# Side-chain swaps in a minibinder against pantothenate synthetase

The target is bacterial pantothenate synthetase.

Target sequence: MKVCSDLGQWREVRQTLPEPVGLVATLGALHAGHAALIKRSVEECDSTVVTVFLNPTQFNDPKDLTNYPSTLEADLEMARELGADCVLTPEYDDLYADGFRYQVQEQTFSRELCGAHRDGHFTGVLTVVMKLLNLVRPQRAYFGEKDFQQYLLIRDMCDTFFMDVEIVPCPTVREPDGLALSSRNALLDASARQLAPALNRLINSECSDTQVADSLEREGFVVDYVQSRAGRRFAAVTVHCGNGTVRLIDNVPVSGA

Starting binder sequence: MTEKEKRKEEVRKEAEKRAEELKKEYEAKGFEVKVHFLVFDVDGRFWAAIHVIPKGSDPEDEI

A model of the two together, with the target as the first chain:
Amino acid sequence: MKVCSDLGQWREVRQTLPEPVGLVATLGALHAGHAALIKRSVEECDSTVVTVFLNPTQFNDPKDLTNYPSTLEADLEMARELGADCVLTPEYDDLYADGFRYQVQEQTFSRELCGAHRDGHFTGVLTVVMKLLNLVRPQRAYFGEKDFQQYLLIRDMCDTFFMDVEIVPCPTVREPDGLALSSRNALLDASARQLAPALNRLINSECSDTQVADSLEREGFVVDYVQSRAGRRFAAVTVHCGNGTVRLIDNVPVSGA
Amino acid sequence: MTEKEKRKEEVRKEAEKRAEELKKEYEAKGFEVKVHFLVFDVDGRFWAAIHVIPKGSDPEDEI
């Protein structure tokens, strides 16, 4: 497995990769959800590229990111074991040589659901994905269905800009009780963890969105939204947990209303 | 506890220790961070994912 951080080196490596090339774009800290994406890319493509891009917008100075403790090392070990051919770790100053001056915006759907209270969130997502797609030039890029709104926005971006990449949705990885796998699950205390699977169970019910929202509140969730659109029910809730709260999201296919 | 549950707990304890070390390392560099971890199974092997985020940030992003 090749590990690249230099974009000049990457351009040379890319020319050697047998096509079709599959992309799994990540922020690092790989988990079973990422593992499922990587496995699918390895099964369907001749080369698999995993990007690990440390988000310097979480830090005031990108140079403070240069001495990371071994979280990248674990990511590389997993990617290697799963059969990735290359891990690309671009630096902020190389990927955003423009300083985020050029942006991709979606003007309607991106402001709904998870975007309703997160101004500019999906602009950041669409912009970095556009850069990574152009840098990697994959035939297929793999995204989890847990963030289905994000998947739709990325797919629609690629379609409307006439890009030759296939954006592949992959089923949400779940715990045995149905809880969607997420790094946020580590924040749940014992009682919240016992409650959390009810989110998936209730959104799968044959009830209306209003009835599902009412049932979620009776179980003890604080409901942000339950909304069906285009044959899919989206939900976001908060659970009380120890000294704070934990936000959980999920979505499932539903029959038309 | 089953042998599988014991192995999972061993990985969890290692991850917790590593998460505490990472938090101390970042705090020593002047960062305020939260460190979280998740233990999971891939093909019968347990792994831990450790996530370091700025305090007050939202860790929900999967890209």
């Amino acid at each position: 497995m090749k590990v690249c951080s230099d974009l000049g080196q990457w351009r040379e490596v890319r020319q050697t990769l047998p096509e079709p090339v599959g992309l799994v774009a990540t922020l690092g800290a790989l988990h079973a959800g990422h593992a499922a994406l990587i496995k699918r890319s390895v099964e369907e493509c001749d080369s698999t590229v995993v990007t690990v891009f440390l988000n310097p917008t979480q830090f005031n100075d990108p140079k403070d990111l240069t001495n990371y403790p071994s979280t990248l090392e674990a990511d590389l070990e997993m990617a290697r074991e799963l059969g990735a051919d290359c891990v690309l770790t671009p630096e902020y100053d190389d990927l955003y040589a423009d300083g985020f001056r050029y942006q991709v915006q979606e003007q309607t759907f991106s402001r709904e659901l998870c975007g309703a209270h997160r101004d500019g969130h999906f602009t950041g997502v669409l912009t970095v994905v556009m850069k990574l797609l152009n840098l990697v030039r994959p035939q297929r890029a793999y995204f989890g269905e847990k963030d289905f709104q994000q998947y739709l926005l990325i797919r629609d971006m690629c379609d409307t800009f006439f890009m030759d990449v296939e954006i592949v949705p992959c089923p949400t990885v779940r715990e045995p009780d149905g809880l969607a796998l997420s790094s946020r699950n580590a924040l749940l205390d014992a009682s919240a963890r016992q409650l959390a699977p009810a989110l998936n169970r209730l959104i799968n019910s044959e009830c209306s969105d209003t009835q599902v929202a009412d049932s979620l509140e009776r179980e003890g969730f604080v409901v942000d939204y339950v909304q069906s659109r285009a044959g899919r029910r989206f939900a976001a809730v908060t659970v009380h947990c120890g000294n704070g709260t934990v936000r959980l999201i999920d979505n499932v296919p539903v029959s038309g209303a | 506890m089953t042998e599988k549950e014991k192995r999972k707990e061993e990985v969890r304890k290692e991850a917790e220790k590593r998460a505490e070390e990472l938090k101390k390392e970042y705090e020593a560099k002047g960062f305020e961070v939260k460190v979280h971890f998740l233990v999971f199974d891939v093909d019968g092997r347990f792994w831990a994912a450790i996530h370091v985020i700025p305090k007050g940030s939202d860790p929900e992003d999967e890209i």

All structures and outcomes here are computed predictions, and none comes from an experiment.

## Candidate 1: D58W and E62S

With D58W and E62S, the binder ranks far worse than the start, which remains the working design. Both sit in the binder's tail, where D58 grazes target R184, and E62 hydrogen-bonds to target H31 and lies against target D147. The candidate cannot be placed reliably, so its new contacts are unknown.

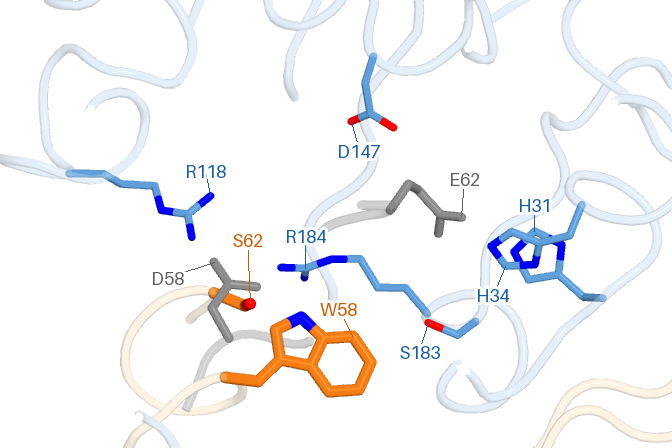
E62S and D58W laid onto the earlier pose near target H31, D147 and R184, with old side chains gray, new ones orange and target residues blue. Each close-up shows one of several predicted models, with close polar atoms joined by dashes; a bond that most other predictions lack is treated as absent in the text.

## Candidate 2: R18A, A49N and E60D

The predicted effect of R18A, A49N and E60D is strongly negative. Beforehand, helical R18 has no lasting target contact, strand residue A49 skims target A29, L30 and H31, and E60 forms a salt bridge with target R118. The shorter aspartate might strain that bridge, but no dependable pose emerges to check this.

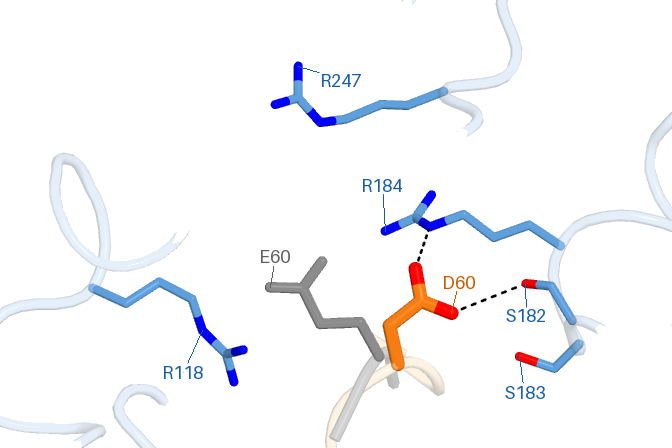
E60D beside target R118, S183 and R184.

## Candidate 3: L22H, D58H and D61L

Combining L22H, D58H and D61L sends computed binding sharply down. In the working design, helical L22 rests on target P69, while tail residue D61 pairs with target R118 and hydrogen-bonds to target H121. Leucine can supply neither polar interaction, although an uncertain pose and the accompanying swaps prevent singling it out.

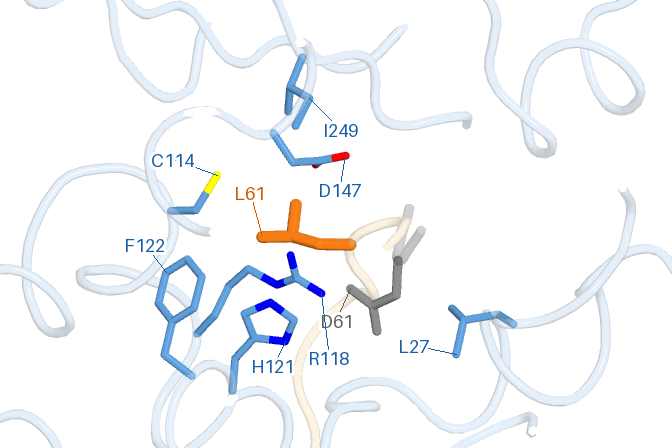
D61L among target R118, H121 and D147.

## Candidate 4: F37R

F37R ranks worse. The phenylalanine, on the binder's first strand, only brushes target A186, and the arginine version has no trustworthy placement. So faint a contact does not explain the loss; perhaps the charge disturbs the binder's own packing.

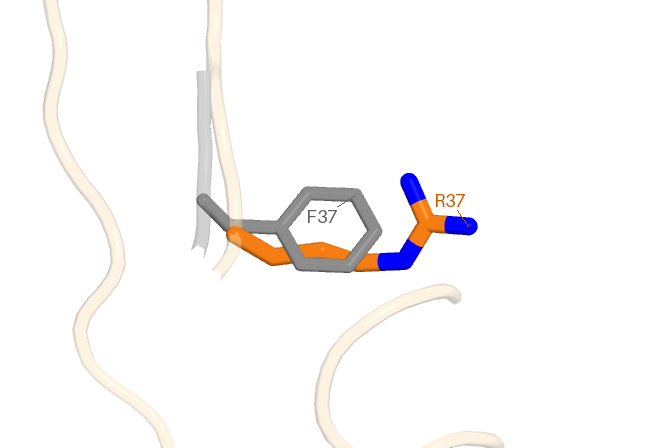
F37R, with no target residue near enough to draw.

## Candidate 5: H51W

With H51W, the modelled interface improves. Histidine on the binder's second strand meets target A29; tryptophan keeps that contact and also reaches target S183, suggesting that its larger ring fills the space better. Binder P59 also shifts from target R184 to S183. H51W enters the working design.

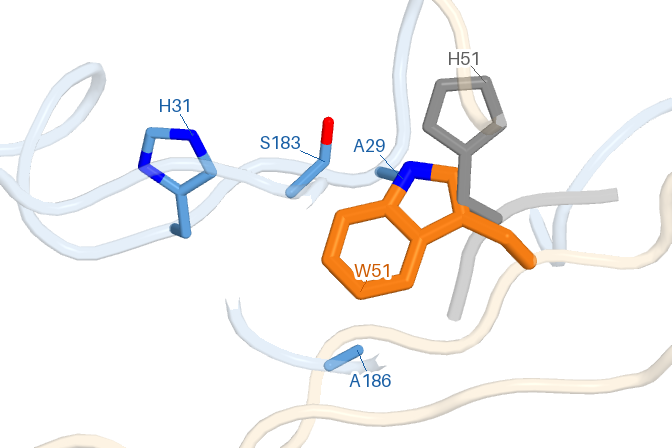
H51W with target A29, H31, S183 and A186.

## Candidate 6: F31W, D43L and D61K

F31W, D43L and D61K together rank far worse than the new working design. Among these loop residues, F31 now lacks a steady partner, D43 forms a salt bridge with target K39, and D61 sits near the like charge of target D147. Lysine could ease that repulsion, but leucine forfeits the bridge. With the pose unresolved, the cause stays open.

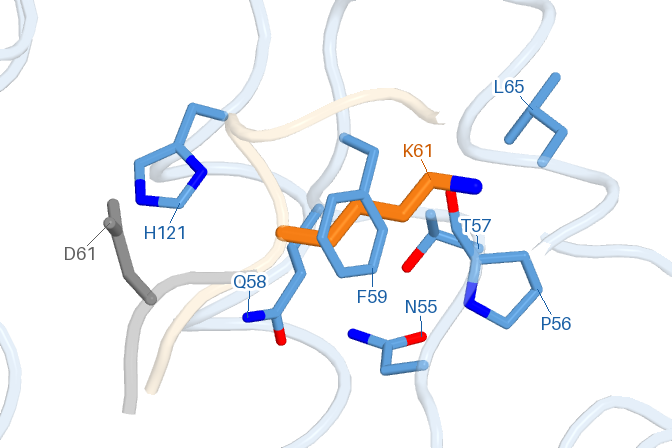
D61K laid onto the earlier pose near target Q58, F59 and H121.

## Candidate 7: R45N, W47F and P59H

The modelled interface deteriorates greatly under R45N, W47F and P59H. On the second strand, R45 loses its salt bridges to target E77 and E81, with asparagine merely grazing E81. F47 retains tryptophan's contacts with target M78 and E81 but misses E77. Tail position 59 trades target S183 and L187 for R118, and the whole binder shifts. Lost charge pairing plausibly contributes.

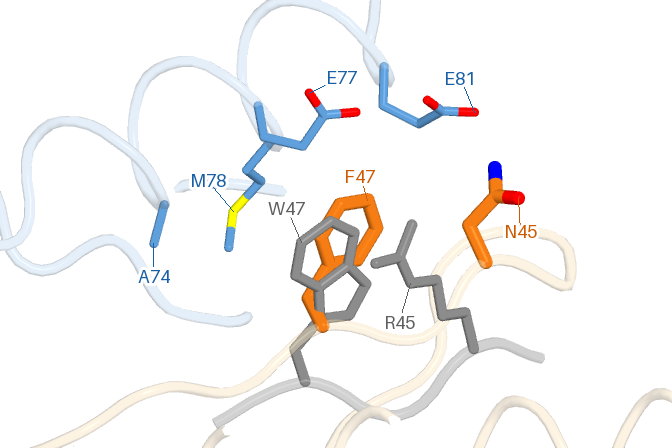
W47F and R45N facing target E77, M78 and E81.

## Candidate 8: I50E

Computed binding goes down with I50E. This second-strand position has only glancing contacts, with target A29 and S70 before and S70 and T71 after. These explain little, though replacing a strand-favoring hydrophobic residue with a charge may unsettle the fold.

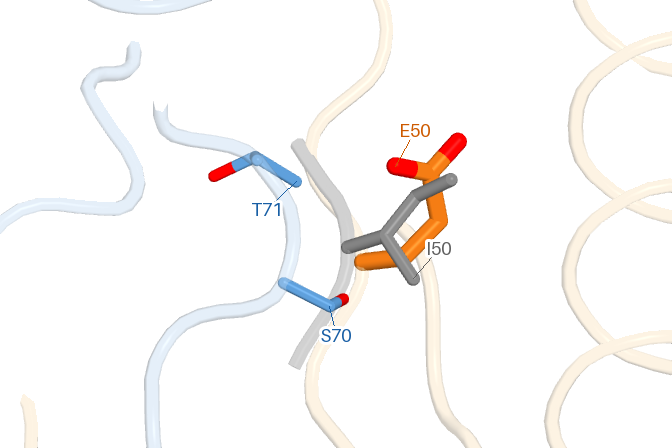
I50E next to target S70 and T71.

## Candidate 9: L38D, G56N and E62F

L38D, G56N and E62F leave the ranking about level and are not kept. Strand position 38 holds target A186 but loses N185, and loop position 56 stays uninvolved. F62 removes a like-charge encounter with target D147, leans on target L27 and makes a backbone hydrogen bond to target Q150. Gains and losses may cancel.

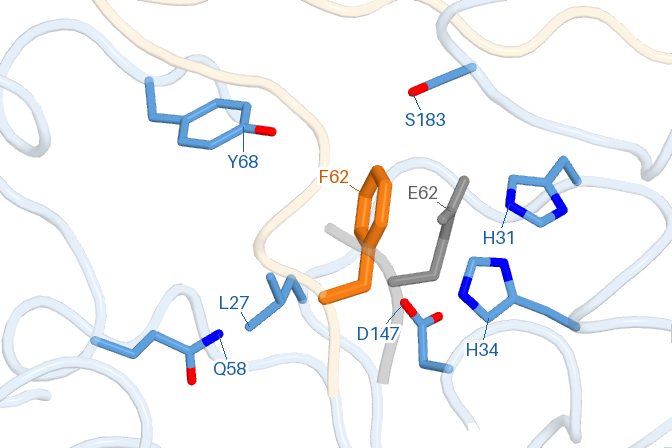
E62F among target L27, H31 and D147.

## Candidate 10: Y26F and E60F

For Y26F with E60F, the predicted effect is heavily negative. Beforehand, helical Y26 touches target Y68, and E60 lies against target L27 and F59. Those neighbors might seem to suit phenylalanine, yet the candidate finds no convincing placement, and the old contacts do not say why.

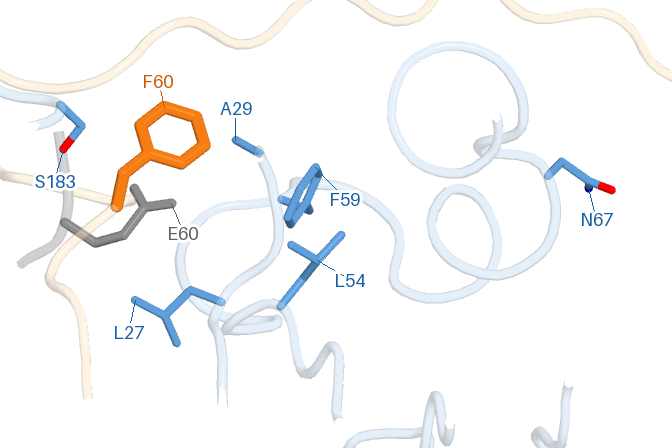
E60F near target L27, F59 and N67.

## Candidate 11: H36Y and E62H

H36Y and E62H bring computed binding up. On the first strand, Y36 adds target A186 to the existing L187 contact. In the tail, H62 replaces an acid near target D147, hydrogen-bonds to target H121 and nestles against target F122, D147 and Q150. Binder I63 also gains target V129. Relieved repulsion and fuller packing may both help, and both swaps are carried forward.

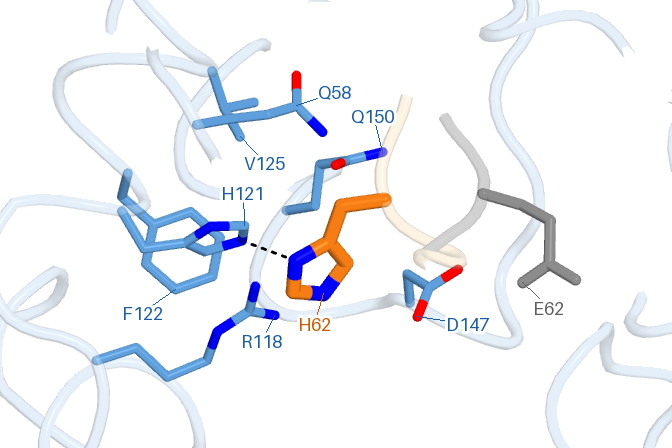
E62H surrounded by target H121, F122, D147 and Q150.

## Candidate 12: R45K, W47Y and H62F

The candidate carrying R45K, W47Y and H62F ranks far worse. K45 keeps the salt bridge to target E81, and Y47 touches target M78 and hydrogen-bonds to E81, but both lose target E77. F62 abandons the hydrogen bond to target H121 for hydrophobic target L27, V125, V128 and V129. The new packing apparently fails to repay the combined losses.

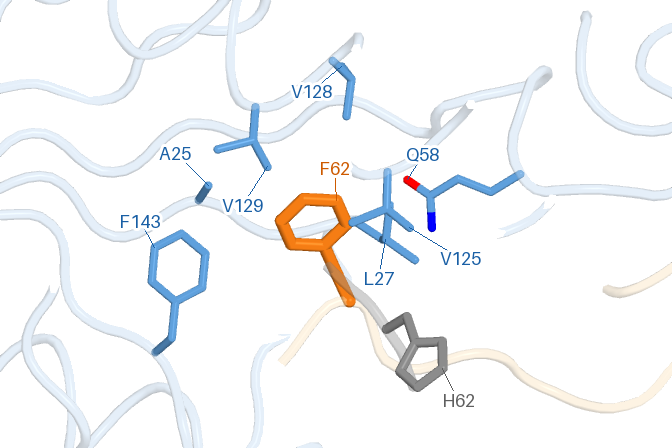
H62F with target L27, V125, V128 and V129.

## Candidate 13: K4E

K4E has an essentially neutral predicted effect and is not adopted. Neither residue at this helix position steadily engages the target, which probably explains why reversing the charge is tolerated. Elsewhere, binder Y26 picks up target P69.

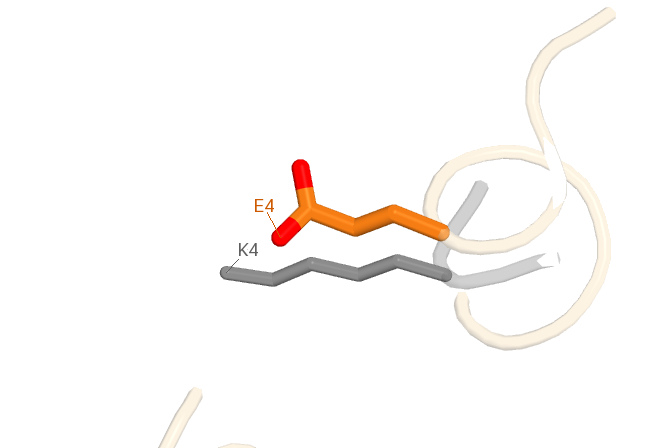
K4E, with no target residue within drawing range.

## Candidate 14: R45G

Under R45G, the modelled interface deteriorates. Glycine loses arginine's salt bridges to target E77 and E81, and the binder's tail sheds contacts with target K146, S182 and V129. This lone swap suggests that a positive charge is useful here, though glycine may also loosen the strand.

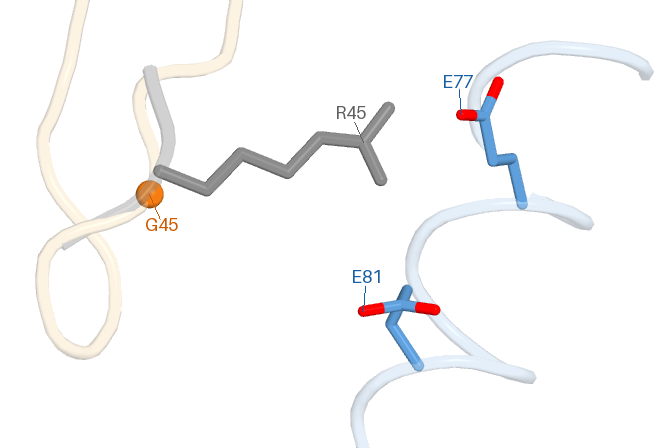
R45G opposite target E77 and E81.

## Candidate 15: Y36S

The predicted effect of Y36S is negative. Tyrosine covers target A186 and L187, whereas serine reaches only A186. A new hydrogen bond from binder H62 to target D147 does not compensate, suggesting that the ring's coverage matters.

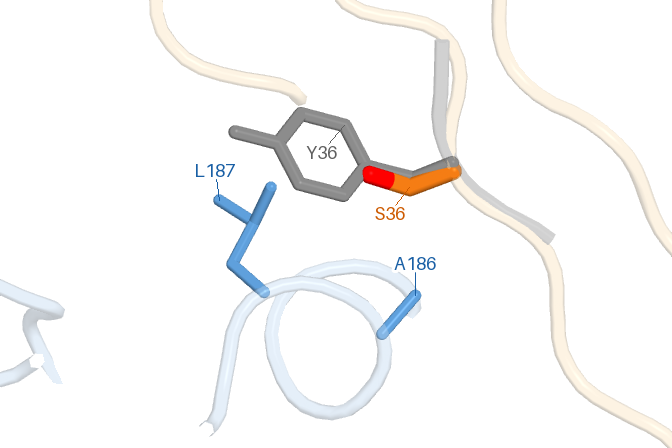
Y36S beside target A186 and L187.

## Candidate 16: L38V

L38V takes computed binding down. Leucine rests against target N185 and A186, while valine makes no lasting contact. Both are hydrophobic, so reach is the likely issue. Aspartate, which extends further than valine, still meets target A186 in candidate 9.

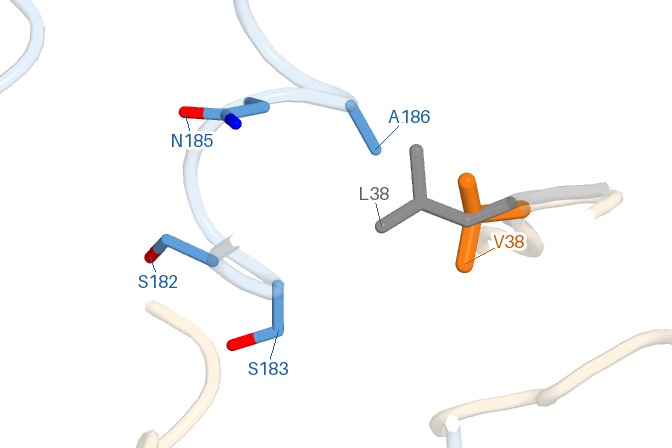
L38V near target N185 and A186.

## Candidate 17: K34E, R45K and I53V

With K34E, R45K and I53V, the binder ranks better, and all three strand swaps join the working design. Position 34 stays out of contact, K45 bridges to target E81 but no longer E77, and V53 newly brushes target N67.

The gain may come indirectly from the tail. There, P59 makes a backbone hydrogen bond to target S183, E60 pairs with target R184, and D61 hydrogen-bonds to target H31, while some earlier contacts disappear. No single swap can take the credit.

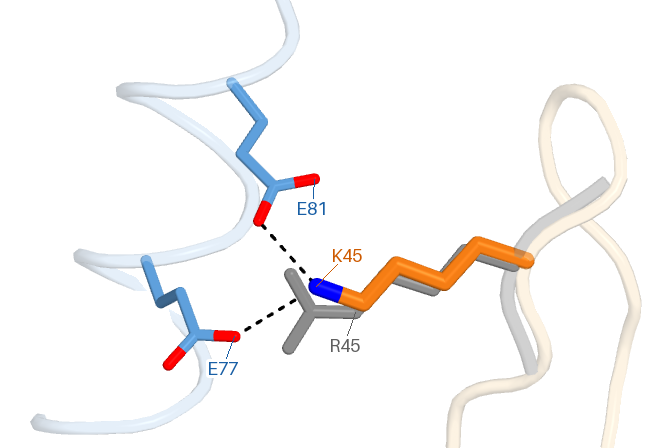
R45K facing target E77 and E81.

## Candidate 18: Y26L, F31Y and D61E

Y26L, F31Y and D61E drive computed binding steeply down. Helix position 26 loses faint contacts, and loop position 31 exchanges a light touch on target T66 for one on D64. D61 fits against target H31, S182 and S183, hydrogen-bonding to H31 and the S183 backbone, whereas E61 holds none of these. Its extra length may spoil a close fit, though the swap is not tested alone.

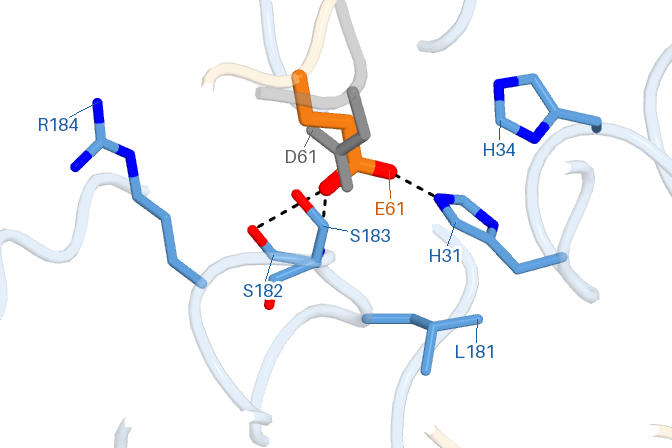
D61E alongside target H31, S182 and S183.

## The resulting design

Candidate 17 is the best overall. It carries K34E, H36Y, R45K, H51W, I53V and E62H, ranks far better than the start and has a confidently predicted interface.

Final binder sequence: MTEKEKRKEEVRKEAEKRAEELKKEYEAKGFEVEVYFLVFDVDGKFWAAIWVVPKGSDPEDHI

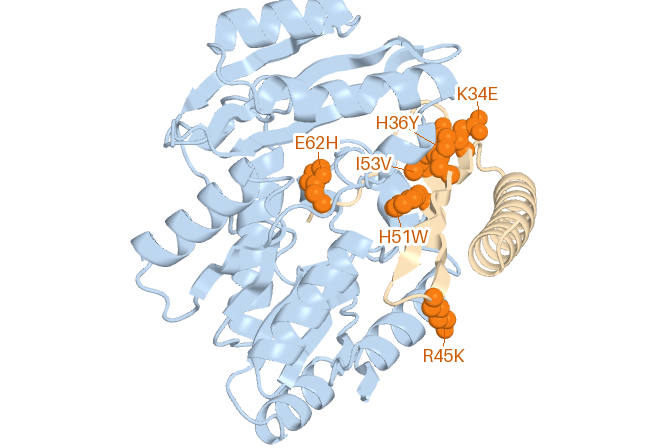
The final complex, with the target pale blue, the binder pale orange and side chains that differ from the start as orange spheres.

## What this target wants from a binder

The predictions favor strands bearing side chains large enough to reach the target. Single swaps support tryptophan at binder position 51 against target A29 and S183, tyrosine at 36 against target L187, and leucine at 38 against target N185 and A186. Binder F40, V42 and W47 extend this surface across target A32, A35 and M78, although none is tested alone.

Charged partners complete that face: lysine or arginine at binder position 45 for target E81, and binder D43 for target K39.

In the tail, the predictions favor closely fitted polar groups, on evidence from combined swaps. Binder D58 and E60 pair with target R184, and E60 also with R118. Binder D61 hydrogen-bonds to target H31, and binder H62 to target H121, while hydrophobic I63 tucks against target V129 and F143.

The changes to avoid are shrinking binder positions 36 and 38, stripping the charge from 45, and placing arginine at 37 or glutamate at 50. Replacing E60 or D61 also looks risky: every candidate that does so ranks far worse, even when the charge is preserved.